Student: The target is a bacterial ABM domain-containing protein, with the sequence MILVLGTVRLAPDNLERARAAMDAVISASRAEDGCIAYSYAQDVLDPTIVHVVEKWRDRETLDAHFRTPHLQEWRATWDDIGITDRKLTIFDIDEGSPI

The starting nanobody, numbered sequentially like the target, is QVQLVESGGGVVQPGRSLRLSCAASGSLSGIISVGWYRQAPGKQRELVASIIVKGSITNYADSVKGRFTISRDNSKNTMYLQMNSLKPEDTAVYYCYALQVADIGGGRRRAYVYWGQGTQVTVSS

In silico complex, binder last:
Amino acid sequence: MILVLGTVRLAPDNLERARAAMDAVISASRAEDGCIAYSYAQDVLDPTIVHVVEKWRDRETLDAHFRTPHLQEWRATWDDIGITDRKLTIFDIDEGSPI
Amino acid sequence: QVQLVESGGGVVQPGRSLRLSCAASGSLSGIISVGWYRQAPGKQRELVASIIVKGSITNYADSVKGRFTISRDNSKNTMYLQMNSLKPEDTAVYYCYALQVADIGGGRRRAYVYWGQGTQVTVSS
């Protein structure tokens, strides 16, 4: 299983303008084969931070995600909506245990 | 299923204009974005322009900004790419695409990408 974690910066004033684009990429990514989780979340203490959480079945399905049109469309919006400072890390993980 | 048919390609001189069309048919529920890619000989397919349907958000590659305009006519299920001030670098096969998120039963959804067959645009003197 693959975990992708990290952050981007997005001015809070731009979040409302970005919602339709975020809806498009999140909805399409969640519908991909091998997508287990895909979420963007605004930090409650620093509203300029958006947390990115993704889970993928394997590296092959993550690599297929990188080639999708909806990811390329999403990346094309970044300059207009003001996404900056993207810091994401890929981890190999097991299934884990509930707590 | 979604079927896409491009038209409007051709051979033109530099500085001229072309308008590409992409007619969509079939099961069009759940289309969330549409647009154009192009592929020049020996190069990778690249995004040219797109529309994210929700919010009507248009996007353009930097190489075409200010010269190309993407639009839709919902009454005809057709999208257009107006290409002005064409350059030899715009020579490529142009493909329309549609991205669908469709219900497949049992509360499940699946993403599908549909491509047209392509239309050749050649810009030469």

Tutor: All structures and binding outcomes here are computational predictions, and none has been measured.

Student: The first round is V101W/R109F, in the binder's CDR3. V101 rests against target A28, and R109 grazes target A31. Tell me whether the variant gains or loses affinity.

Tutor: It is predicted to lose a great deal, and no reliable bound arrangement emerges. Tryptophan may be too bulky beside A28, but the two changes cannot be separated. The starting design remains the incumbent.

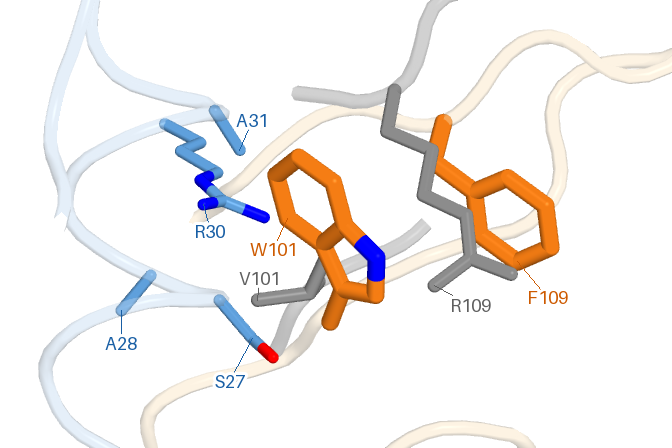
V101W/R109F laid onto the earlier design's pose near target S27, A28, R30 and A31, with old side chains gray, new ones orange and target residues blue. These views use one predicted model apiece and draw its polar contacts as dashes; the description keeps to bonds found in a majority of the models.

Student: If you tried V101A, shortening that side chain against target A28, what would you anticipate?

Tutor: A predicted decline, so the incumbent stays. Alanine loses A28 and only brushes target A31, although binder I32 picks up target S27. A lone methyl group is probably too short to cover this patch of helix.

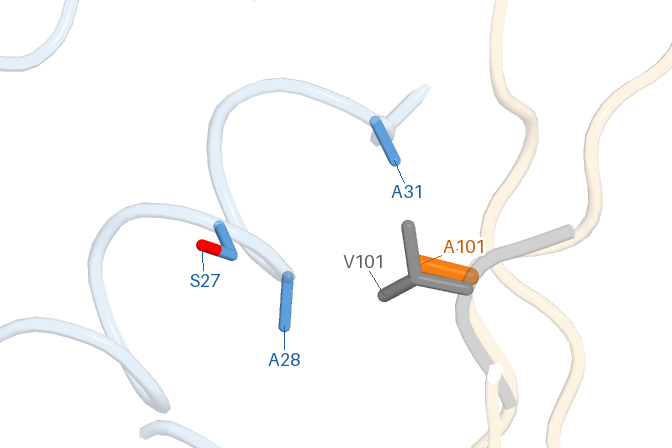
V101A with target S27, A28 and A31.

Student: Binder I32, in CDR1, lies against target A24 and A28, and V113, in CDR3, against target P69. Does I32Y/V113Y leave affinity intact?

Tutor: No, predicted affinity drops sharply, and the complex cannot be placed with confidence. Either ring might crowd a site that suited a smaller aliphatic group. Neither change is kept.

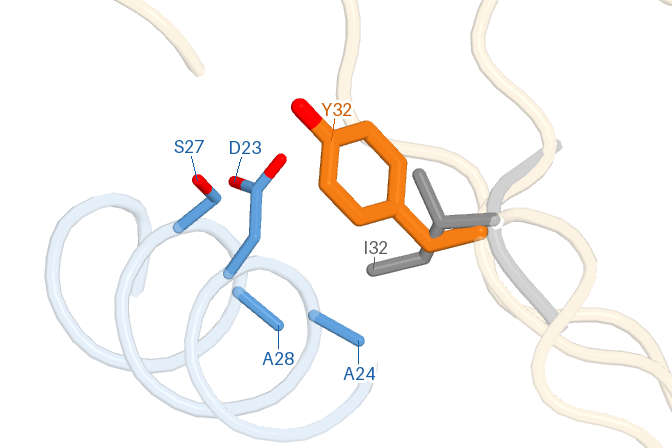
I32Y with target D23, A24, S27 and A28.

Student: K54, in the binder's CDR2, forms a salt bridge with target D23. How would you describe the impact of K54V?

Tutor: Negative, most likely. Valine cannot pair with the carboxylate and makes only glancing contact with target A20. Losing the charge pair probably explains the decline, and lysine stays.

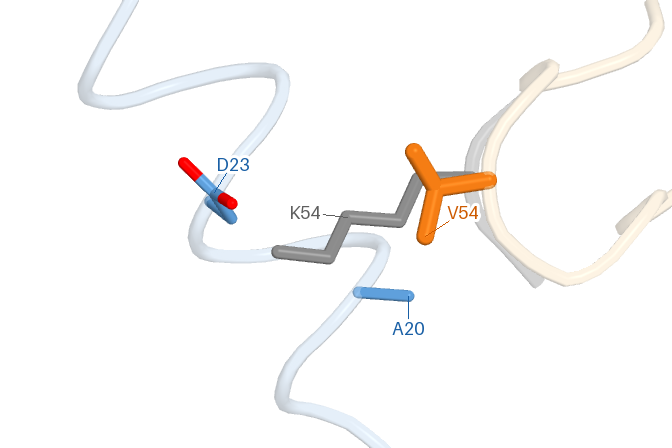
K54V with target A20 and D23.

Student: Binder S33, in CDR1, hydrogen-bonds to target E73. Is S33G going to bind worse?

Tutor: Yes, worse in the prediction. Glycine has no hydroxyl to donate to the glutamate and scarcely reaches it. That bond appears to matter, though added backbone flexibility could also contribute. We keep serine.

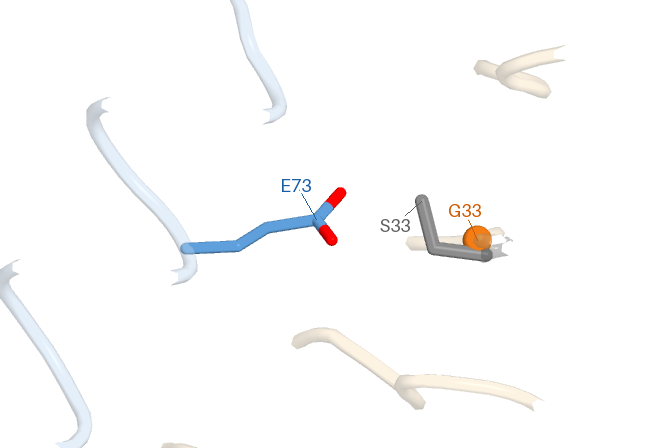
S33G with target E73.

Student: A111, in the binder's CDR3, sits against target A31, and their backbones share a hydrogen bond. Does A111V gain or lose affinity?

Tutor: It gains predicted affinity and becomes the incumbent. Valine preserves the backbone bond and contacts target A28, A31, E32 and H70, while binder L99 now reaches target P69. The extra methyl groups seem to fill space between the helices carrying A31 and H70.

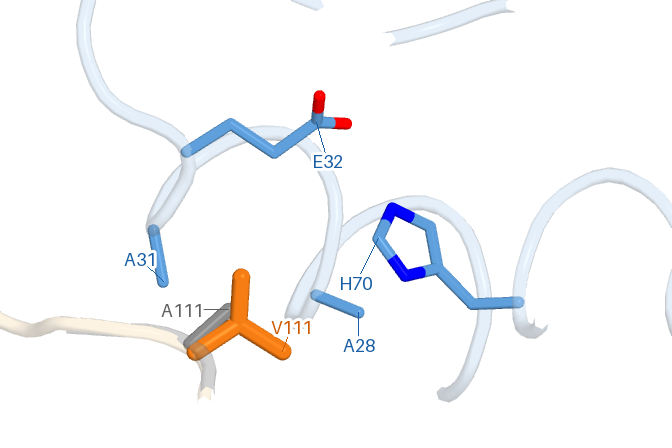
A111V with target A28, A31, E32 and H70.

Student: Binder G55, in CDR2, hardly meets target A20, and R109 still skims target A31. What would you anticipate from G55M/R109Y?

Tutor: A steep predicted decline, with no dependable pose, so both are discarded. The CDR2 turn may need glycine's flexibility, or an aromatic at 109 may be unwelcome. Both aromatics tried there came with another change, so the cause stays open.

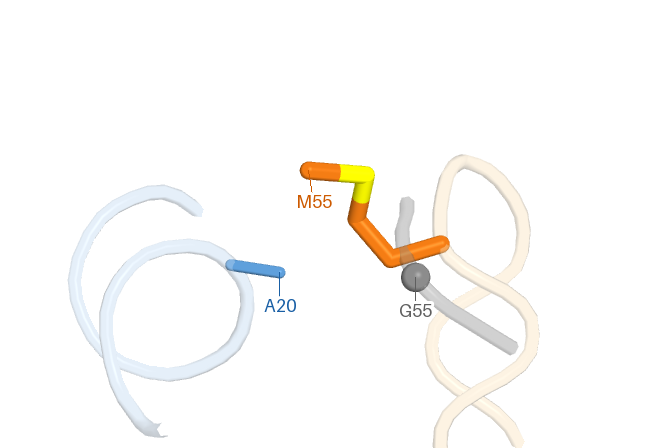
G55M with target A20.

Student: Binder N59, in CDR2, touches target A76, and L99, in CDR3, leans on target P69 and H70. Does N59S/L99N leave affinity intact?

Tutor: Predicted affinity actually increases, making this the incumbent. S59 still touches A76, while N99 trades leucine's packing for a hydrogen bond to target E73. Binder framework residue L47 also meets E73. Another donor for that glutamate could help, but neither change can take the credit alone.

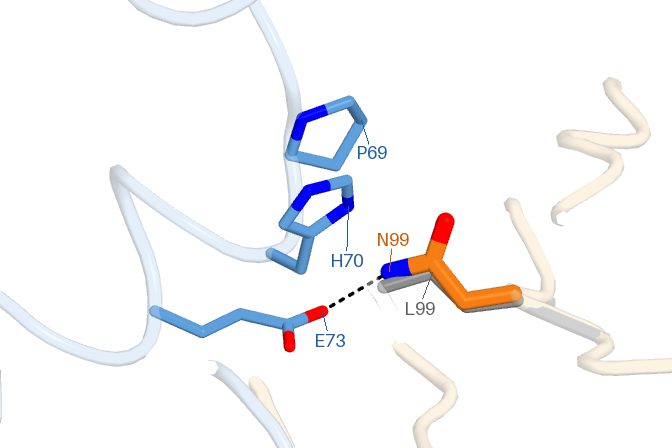
L99N with target P69, H70 and E73.

Student: Binder V53, in CDR2, has no stable contact, whereas V111 touches target A28, A31, E32 and H70. What is the impact of V53F/V111A?

Tutor: Negligible, most likely, and the incumbent stands. F53 finds no lasting partner. A111 keeps the backbone bond and contact with A31 and E32, but loses A28 and H70. Binder K54 adds packing against target D23, and L47 leaves target E73. Given valine's earlier benefit, the contacts don't readily explain this tie.

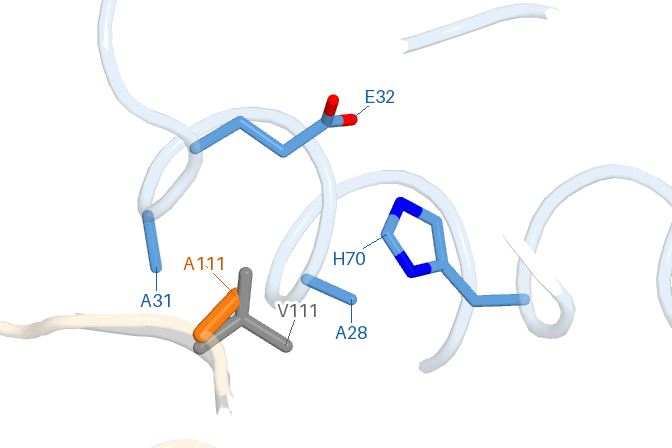
V111A with target A28, A31, E32 and H70.

Student: Binder N99 hydrogen-bonds to target E73, and V101 rests on target A28. Is N99V/V101I going to bind worse?

Tutor: No, it is predicted to bind better, and both changes enter the incumbent. I101 covers target S27 as well as A28. V99 gives up the hydrogen bond and only grazes target P69, H70 and E73, while binder L47 loses E73. Isoleucine's reach plausibly helps, consistent with alanine's poor showing, though it isn't isolated. The bond from 99 looks dispensable.

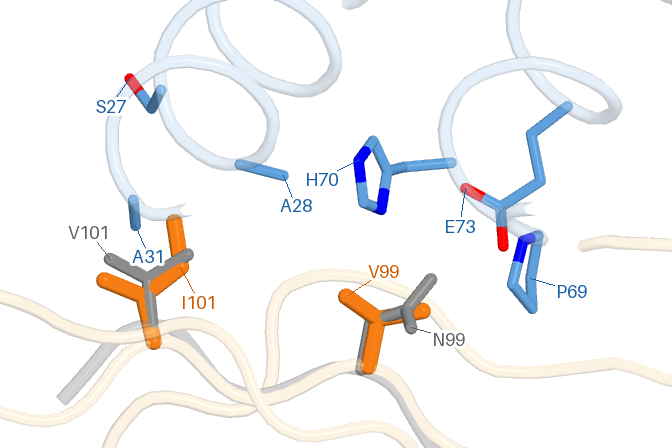
N99V/V101I with target S27, A28, A31, P69, H70 and E73.

Student: Y97, in the binder's CDR3, lies against target P69 and E73 and hydrogen-bonds to E73. Does Y97R gain or lose affinity?

Tutor: It loses heavily in the prediction and is rejected. Arginine keeps P69 but, despite its charge, doesn't engage E73. The binder's framework contacts shift too: Y37 and L47 move to E73, leaving target P69 and Q72 respectively, and W115 loses P69. Tyrosine probably fits because it offers a ring for the proline and a hydroxyl for the glutamate together.

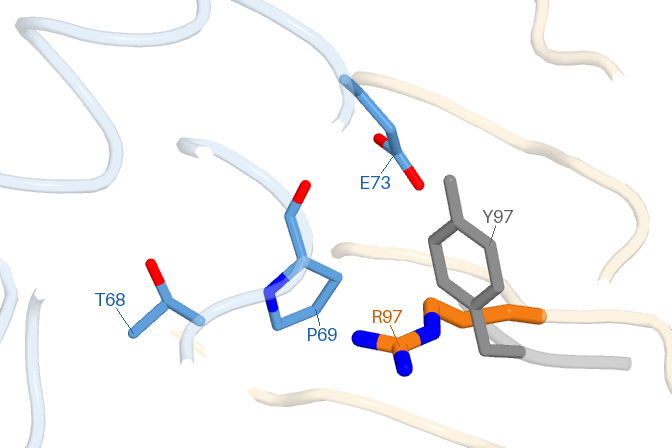
Y97R with target T68, P69 and E73.

Student: What would you anticipate from R109K, where the binder's arginine just brushes target A31?

Tutor: Essentially no change in predicted binding, so arginine stays. Lysine keeps the positive charge and the same faint contact, suggesting that nothing here depends on arginine's particular shape.

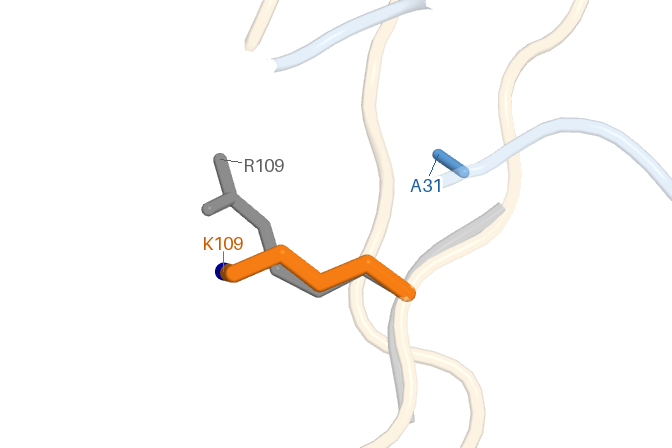
R109K with target A31.

Student: Binder S33 and Y97 both hydrogen-bond to target E73, and Y97 also covers target P69. Does S33E/Y97W leave affinity intact?

Tutor: No, computed affinity falls a long way, with no trustworthy pose. E33 would put a negative charge beside E73, and tryptophan is larger than tyrosine and lacks its hydroxyl. Either could be responsible, and the incumbent holds.

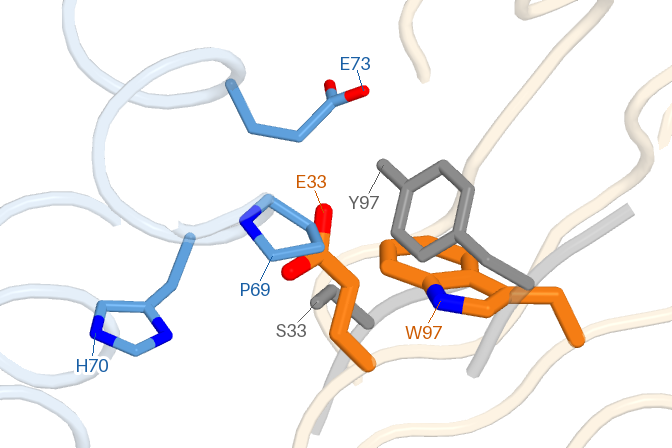
S33E/Y97W with target P69, H70 and E73.

Student: S50, in the binder's CDR2, sits against target E73. How would you describe the impact of S50N?

Tutor: Most likely negligible, so it isn't adopted. Asparagine also touches E73, as binder L47 now does, but adds no hydrogen bond. There seems to be room for a somewhat larger polar group, without any reward.

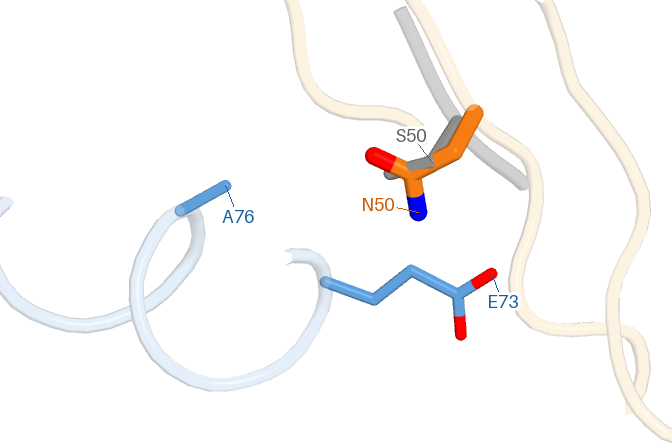
S50N with target E73 and A76.

Student: Binder I32 now rests on target A24, and Y97 holds target P69 and E73. Is I32V/Y97R going to bind worse?

Tutor: Yes, far worse by prediction, and no convincing pose appears. Y97R was very damaging alone and could account for this, so we learn little about valine at 32. Neither is carried forward.

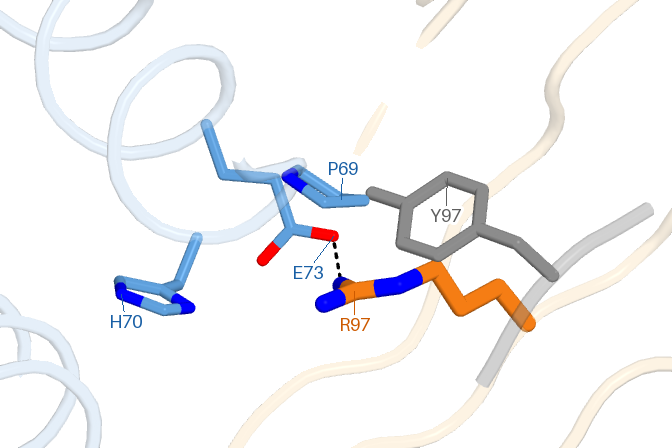
Y97R with target P69, H70 and E73.

Student: Take Y97D/I101L, replacing the binder's tyrosine on target P69 and E73 and its isoleucine on target S27 and A28. Does it gain or lose affinity?

Tutor: It loses much of its predicted affinity, and its placement is uncertain. Aspartate removes the ring and would bring like charge near E73, which makes it the likelier culprit. Leucine can't be judged separately, and the incumbent remains.

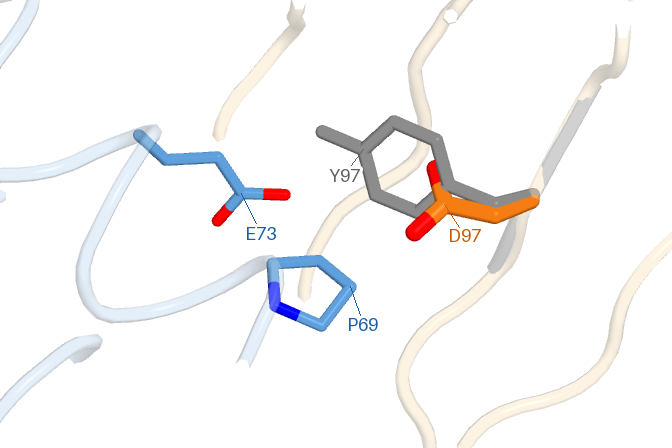
Y97D laid onto the earlier design's pose, with target P69 and E73.

Student: Binder V113 lies against target P69. If you tried V113T, what would you anticipate?

Tutor: Essentially the same predicted binding, so valine stays. Threonine has nearly the same branched shape and keeps the proline contact. Shape may count for more here than a purely nonpolar surface.

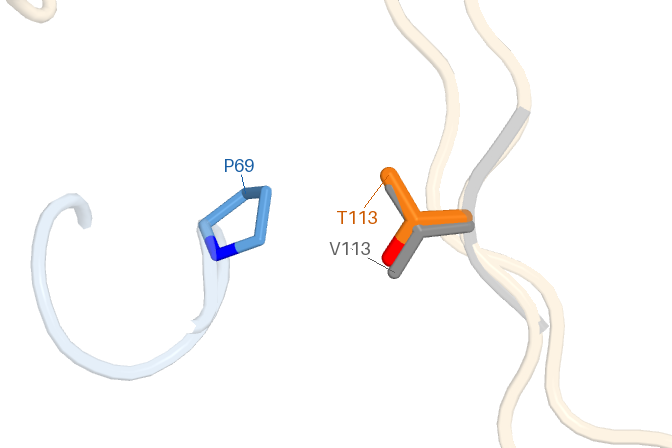
V113T with target P69.

Student: In the binder's CDR2, S50 touches target E73 and I52 touches target A21. Does S50F/I52L leave affinity intact?

Tutor: Yes, predicted affinity is intact, and the incumbent is retained. F50 spreads over target E73, A76 and T77, L52 adds target A24, and binder L47 reaches E73. However, binder K54 and I57 both leave target A20, and I57 also leaves A21. The gains and losses may cancel.

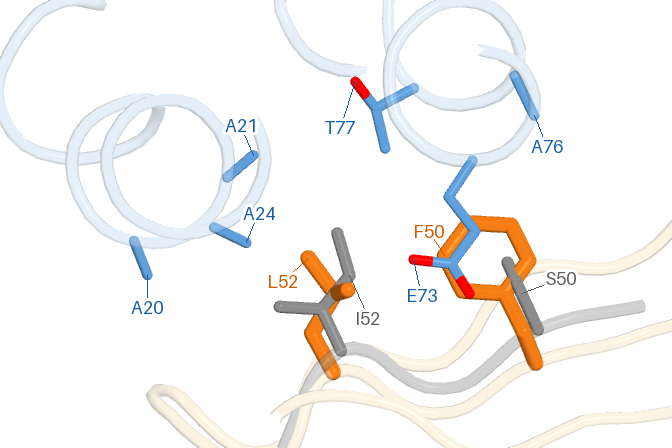
S50F/I52L with target A20, A21, A24, E73, A76 and T77.

Student: Binder S50 sits against target E73, while V99 lightly meets target P69, H70 and E73. What is the impact of S50T/V99A?

Tutor: Strongly negative, most likely, so both are dropped. T50 keeps E73, A99 has no consistent contact, and binder I32 slips from target A24 to A28. Position 50 accepted larger residues, so perhaps alanine leaves a gap at 99 that leucine, asparagine and valine fill. Threonine's branching could also be at fault, and the contacts don't settle it.

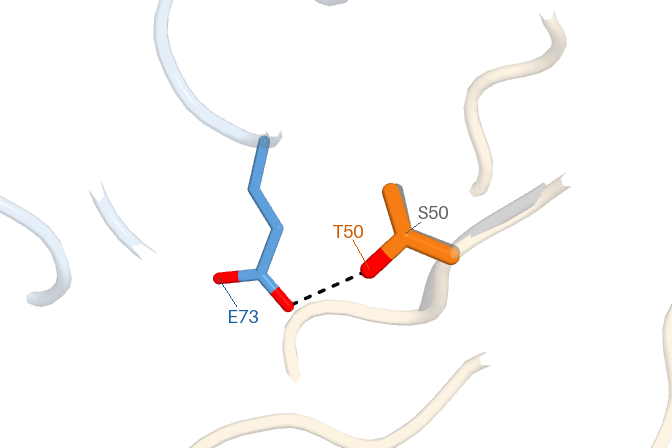
S50T with target E73.

Student: Which design comes out best overall?

Tutor: The incumbent carrying N59S/L99V/V101I/A111V. It is predicted to bind far better than the start, with a confidently modelled interface. Its sequence is QVQLVESGGGVVQPGRSLRLSCAASGSLSGIISVGWYRQAPGKQRELVASIIVKGSITSYADSVKGRFTISRDNSKNTMYLQMNSLKPEDTAVYYCYAVQIADIGGGRRRVYVYWGQGTQVTVSS

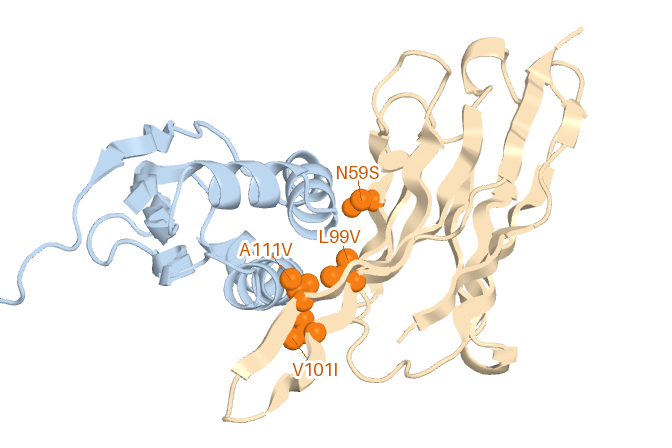
The final complex, with the target pale blue, the binder pale orange and side chains that differ from the start as orange spheres.

Student: What does this target want from a binder?

Tutor: The predictions favor covering two mostly helical stretches. Along the target's alanine-rich face, they favor medium aliphatic side chains: binder I52 and I57 around A20 and A21, I32 on A24, and I101 on S27 and A28. Binder V111 reaches across to target H70 while its backbone bonds to target A31. A positive charge at binder 54 pairs with target D23.

On the other stretch, they favor tyrosine at binder 97, spanning target P69 and E73, and a small donor, S33, also bonding to E73. Binder Y37, W115 and a valine or threonine at 113 surround the proline, while S59 meets target A76. Position 50 allows some variety, and 109 takes lysine or arginine.

They argue against replacing Y97, removing the polar partners at 33 and 54, or shrinking 101 to alanine. Less certainly, since these changes came in pairs, avoid alanine at 99, acidic residues near target E73, and aromatics at 32, 101, 109 or 113.